Biochemist: How can an antibody grip a surface that mixes acidic and basic side chains with exposed nonpolar ones, when burying a charge means stripping away its water? Our target is a MarR family winged helix-turn-helix transcriptional regulator from Chitinophagaceae.

Target: MIPSKEFEHIRNTLDAITSLRSAMRQFISKKIKEGNYDITYEMMQLLLVLWRGHEVNQQEIANLLIKNKASITPLIDNLSKRKLVVRTEDPSDRRNKIIALTKAGREYMEAFSPVLDDFFHRIETGVTMAELEMVSEVLMKMRRNLVS

Starting antibody Fv: VH: EVQLVESGGGLVQPGGSLRLSCAASGFTFSNYAMNWVRQAPGKGLEWVGEIRTMFFDYTTHYAESVKGRFTISRDDSKNSLYLQMNSLKTEDTAVYYCARLPESGYLRGDPTDKESPWGQGTTVTVSS VL: DIVMTQTPLSLSVTPGQPASISCKSSQSFDPDIEGPFLNWVLQKPGQSPQRLIYEASKRSSGVPDRFSGSGSGTDFTLKISRVEAEDVGVYYCMQLRRRKTFGQGTKLEIK

Structural biologist: All structures and binding effects here are computed and would need experimental confirmation. Numbering is sequential along each chain. H: and L: mark the antibody's heavy and light chains, and target residues have no prefix. Each variant is compared with the parent sequence, the best so far.

Biochemist: Are S to D at position H:104 and D to E at position L:32 likely to reinforce the interaction?

Structural biologist: No, it likely stays as is. H:D104 rests against H54, which serine only grazes, and L:E32 keeps the backbone hydrogen bond to K103 but leaves T102. Neither swap is kept.

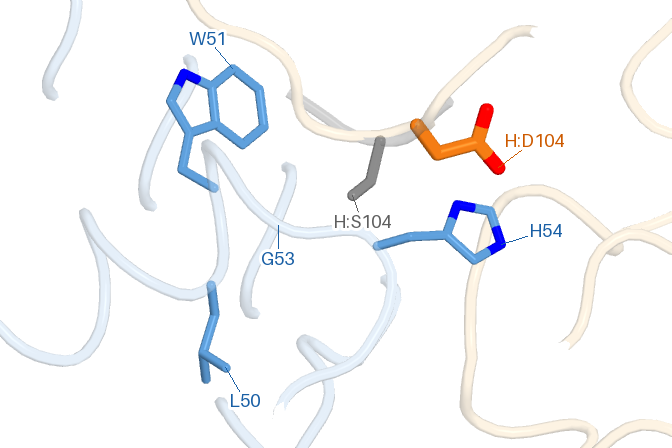
S to D at position H:104 near W51 and H54, with the old side chain gray, the new orange and target residues blue. Here and below, any dashes link polar atoms that lie close in one sampled model; the discussion ignores those that don't recur across predictions.

Biochemist: Is the variant with D to H at position L:30 and P to M at position L:36 predicted to bind better?

Structural biologist: Yes, predicted better, and it becomes the parent sequence. L:H30 settles against V86, which aspartate hardly reaches. L:M36 meets T102, K103 and R106, where proline has no lasting contact. The added packing probably helps, though either swap could be responsible.

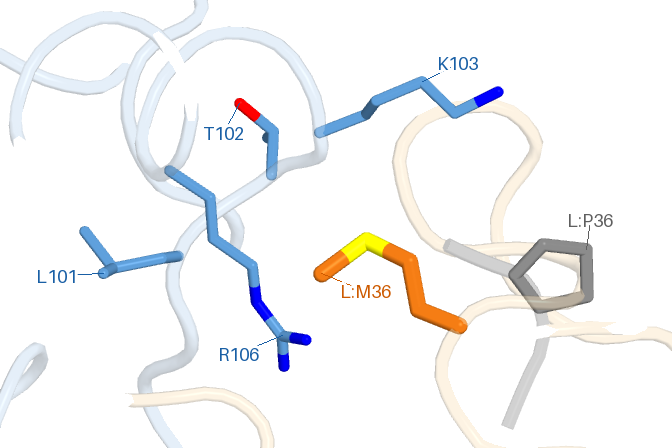
P to M at position L:36, with T102, K103 and R106.

Biochemist: Do Y to K at position H:106 and R to N at position L:99 reduce the antibody's hold?

Structural biologist: No, the predicted hold is about the same. Lysine gives up most of tyrosine's contact with W51, and asparagine loses arginine's with S92, so neither contact seems essential here. The parent sequence stays.

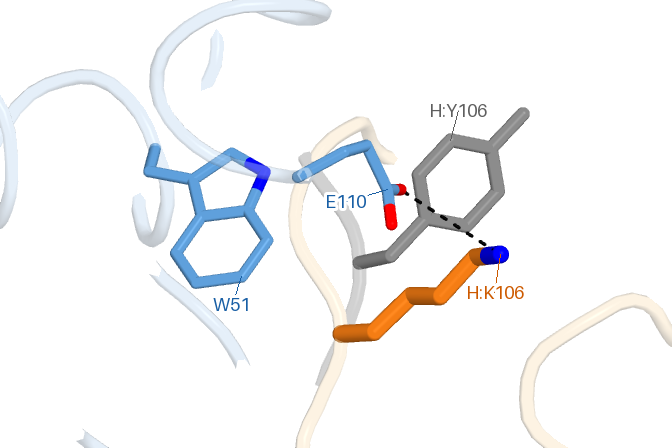
Y to K at position H:106, with W51 and E110.

Biochemist: Are R to Y at position H:108 and R to K at position L:97 likely to strengthen binding?

Structural biologist: No, they likely undermine it severely, and both are dropped. Tyrosine finds F120 but forfeits arginine's salt bridge to D117 and contact with S113. L:K97 still pairs with E55 but loses the hydrogen bonds to T88 and the E89 backbone. Either loss could matter.

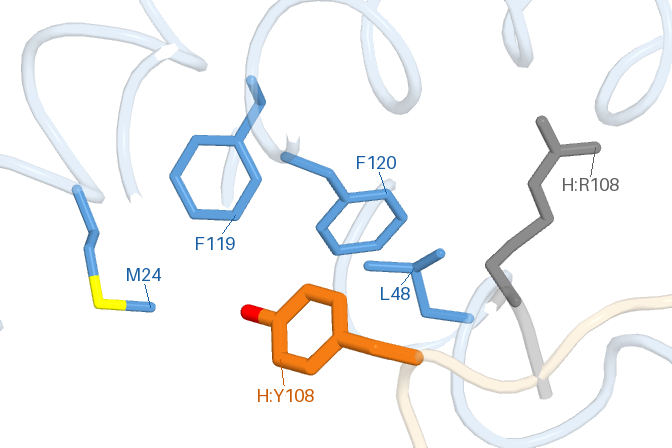
R to Y at position H:108 near L48 and F120, with the old binder laid onto the new pose.

Biochemist: Do E to Y at position H:103 and M to Q at position L:36 make a better predicted binder?

Structural biologist: No, a comparable one, so neither is kept. H:Y103 lies against G53 and H54, where glutamate makes little contact. Glutamine keeps R106, trading T102 and K103 for H54 and a hydrogen bond to the L101 backbone, perhaps an even exchange.

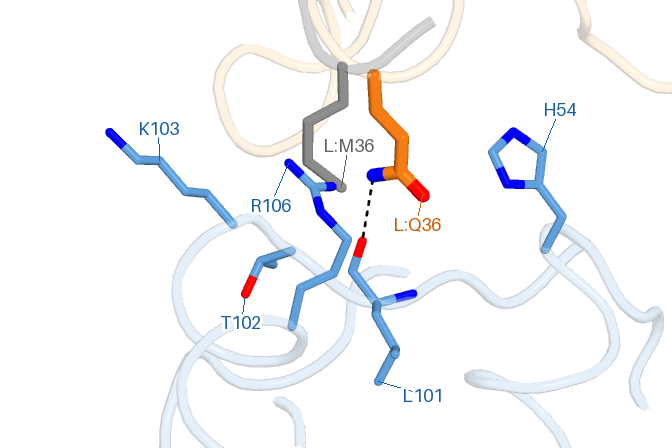
M to Q at position L:36, with H54, L101 and R106.

Biochemist: Does D to W at position L:32 loosen the hold?

Structural biologist: No, the modelled hold is essentially unaffected, and aspartate stays. Tryptophan adds K83 and V86 while preserving the T102 contact and the backbone bond to K103. As with glutamate, the side chain seems to matter little.

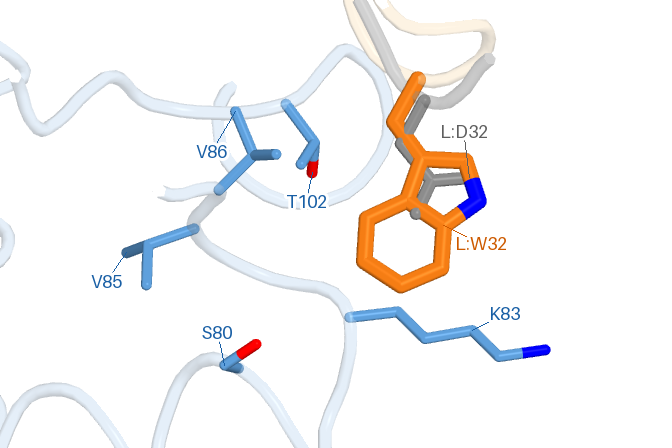
D to W at position L:32, with K83, V86 and T102.

Biochemist: Is Y to W at position H:106 likely to reinforce the interaction?

Structural biologist: No, it is likely left as is. The larger ring extends beyond W51 to R52 and F120 without evident benefit, so tyrosine remains.

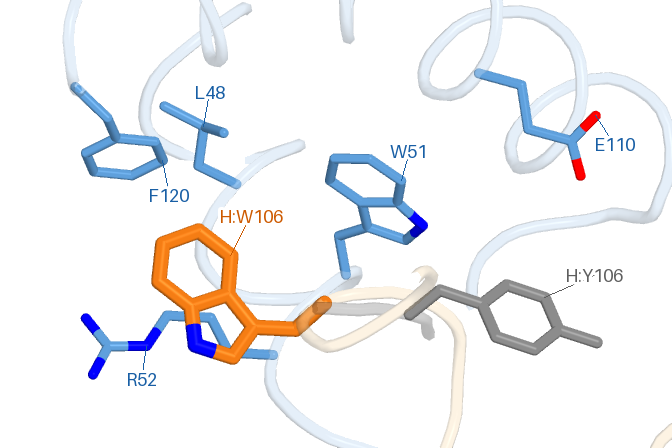
Y to W at position H:106, with W51, R52 and F120.

Biochemist: Is the variant with F to Y at position H:55 predicted to be the better binder?

Structural biologist: No, predicted comparable. Both rings sit against V49, R52 and L64, and the hydroxyl gains no hydrogen bond to the target. Phenylalanine stays.

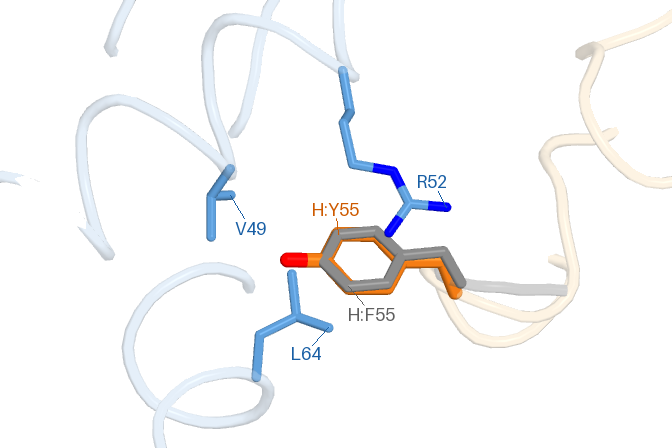
F to Y at position H:55, with V49, R52 and L64.

Biochemist: Does R to W at position H:52 weaken the hold?

Structural biologist: No, the predicted hold becomes firmer, and this swap joins the parent sequence. Arginine's salt bridge to E60 and hydrogen bond to the E55 backbone give way to packing against H54 and V56. Burying a broad ring may pay better here, especially as L:R98 already pairs with E60.

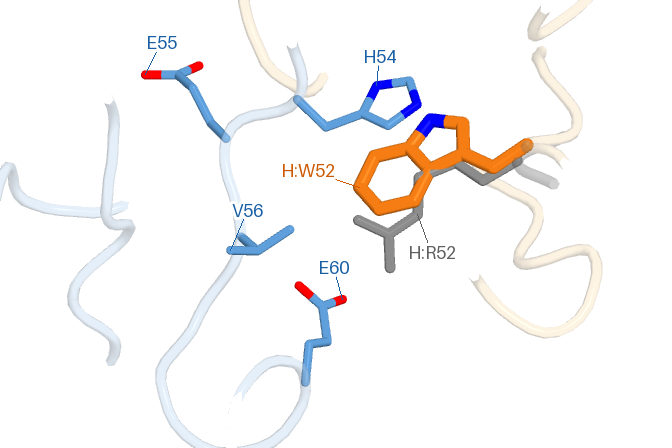
R to W at position H:52, with H54, E55, V56 and E60.

Biochemist: Are E to D at position H:103 and F to Y at position L:37 likely to strengthen the interaction?

Structural biologist: No, it is likely unchanged, and neither is kept. The shorter acid draws back from G53, while either ring at L:37 leans on E55.

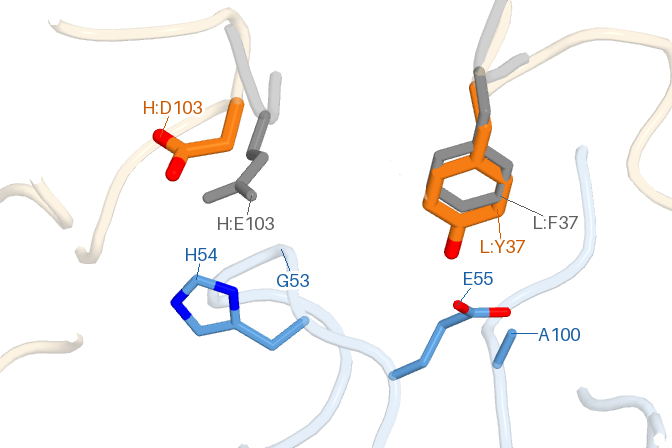
E to D at position H:103 and F to Y at position L:37, with G53, H54 and E55.

Biochemist: Is a variant with Y to A at position H:106, E to Y at position L:55 and R to K at position L:98 predicted to bind better?

Structural biologist: No, predicted far worse, so it is set aside. Alanine loses the packing and hydrogen bonds that H:Y106 now makes with W51 and R52, and L:Y55 loses the salt bridge to R106. L:K98 only brushes E55, E60 and I98, where arginine respectively bonds to the backbone, pairs charges and packs. Lysine apparently cannot mimic arginine's broad, forked tip, though all three swaps may contribute.

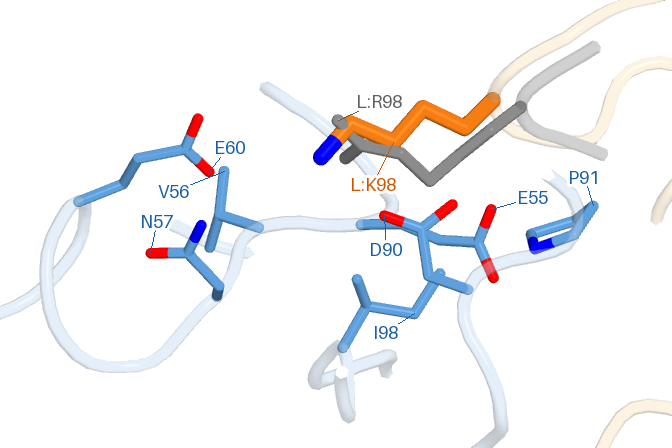
R to K at position L:98, with E55, E60, D90 and I98.

Biochemist: Do G to T at position H:105, Q to Y at position L:27 and R to N at position L:98 reduce the hold?

Structural biologist: Yes, the predicted hold falls sharply, and none is kept. Threonine, like glycine, bonds to W51 and adds packing there and on R106, but L:Y27 loses P91. The short, neutral L:N98 offers a hydrogen bond to D90 in place of arginine's network with E55, E60 and I98. That again implicates L:R98 without isolating it.

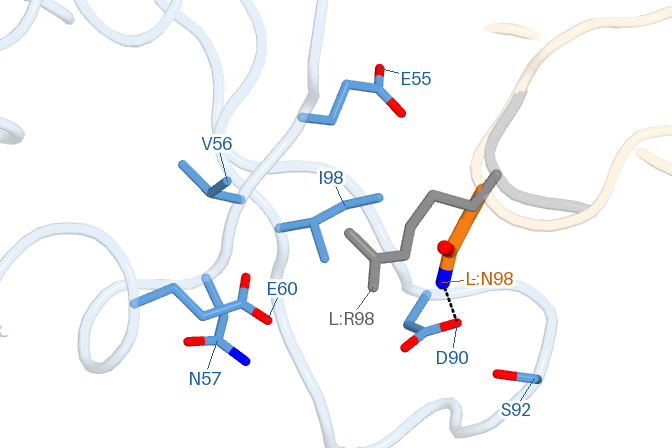
R to N at position L:98, with E55, E60 and D90.

Biochemist: Are W to T at position H:52 and R to Y at position L:97 likely to reinforce binding?

Structural biologist: No, they likely undermine it, so the parent sequence stands. Threonine seems too small to cover H54 and V56 as tryptophan does. L:Y97 keeps a hydrogen bond to T88 but loses the packing and salt bridge with E55. Both could contribute.

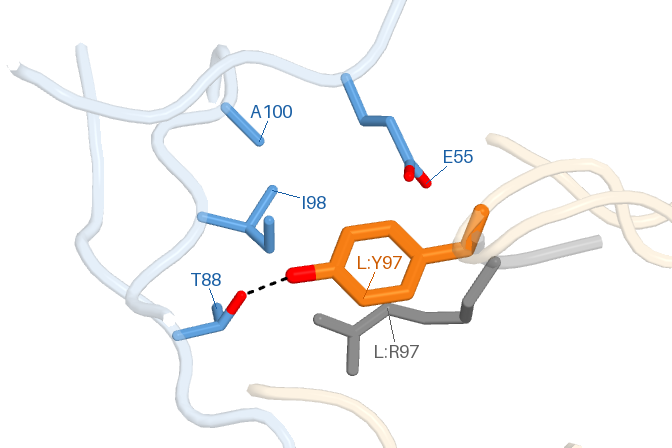
R to Y at position L:97, with E55 and T88.

Biochemist: Do E to F at position H:103, H to A at position L:30 and D to P at position L:32 give a better predicted binder?

Structural biologist: No, predicted worse, and all are dropped. H:F103 adds H54 to the G53 contact, but alanine abandons V86 and T88. Proline touches V86 and T102 yet loses the backbone bond to K103, plausibly because it has no amide hydrogen. The light-chain losses may outweigh the gains.

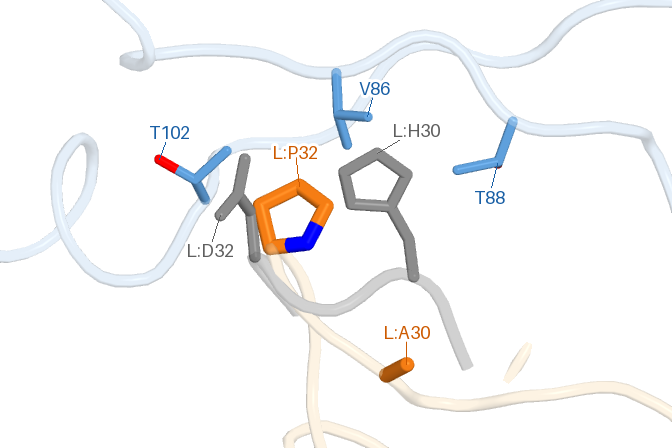
D to P at position L:32 and H to A at position L:30, with V86, T88 and T102.

Biochemist: Do E to Y at position H:103, S to G at position H:104 and D to Y at position H:113 loosen the hold?

Structural biologist: No, it is predicted to become firmer, and all three are kept. The contacts don't explain why: H:Y103 only skims G53, where glutamate packs, H:104 stays marginal, and H:113 has no stable target contact before or after. Altered loop shape or reduced negative charge might contribute.

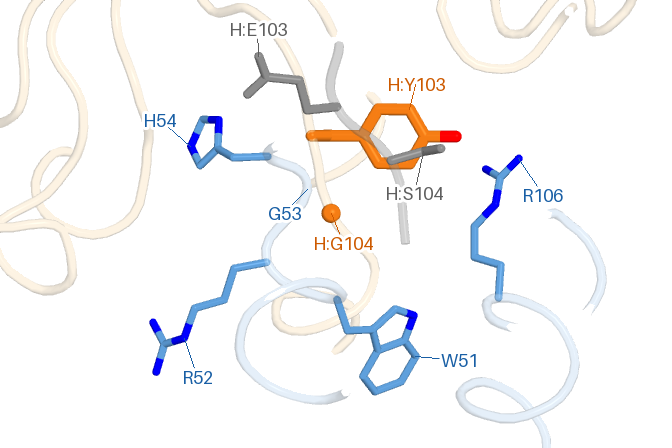
E to Y at position H:103 and S to G at position H:104, with W51, R52 and G53.

Biochemist: Which variant ranks best overall?

Structural biologist: That last one, predicted to bind far better than the start. It carries the swaps to H:W52, H:Y103, H:G104, H:Y113, L:H30 and L:M36.

Its sequence: VH: EVQLVESGGGLVQPGGSLRLSCAASGFTFSNYAMNWVRQAPGKGLEWVGEIWTMFFDYTTHYAESVKGRFTISRDDSKNSLYLQMNSLKTEDTAVYYCARLPYGGYLRGDPTYKESPWGQGTTVTVSS VL: DIVMTQTPLSLSVTPGQPASISCKSSQSFHPDIEGMFLNWVLQKPGQSPQRLIYEASKRSSGVPDRFSGSGSGTDFTLKISRVEAEDVGVYYCMQLRRRKTFGQGTKLEIK

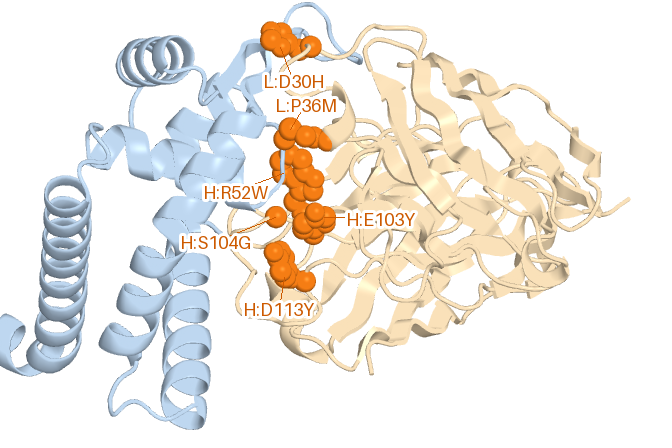
The final complex, with the target pale blue, the binder pale orange and side chains that differ from the start as orange spheres.

Biochemist: So what does this target want from a binder?

Structural biologist: The predictions favor arginines facing its acids: L:R98 at E60 and D90, L:R97 at E55, and H:R108 at D117. Conversely, the acidic H:D57 and L:E55 meet R143 and R106. They favor aromatic rings over V49, H54, V56 and L64, supplied by H:F55, H:F56 and, with the clearest evidence, H:W52. They also favor side chains large enough to pack at L:30 and L:36, and a backbone at L:32 that can bond to K103.

Extra bulk at L:32 or H:106 brings no predicted gain. Judging from combined swaps, avoid replacing those arginines, even with lysine, shrinking H:W52 or L:H30, or placing proline at L:32.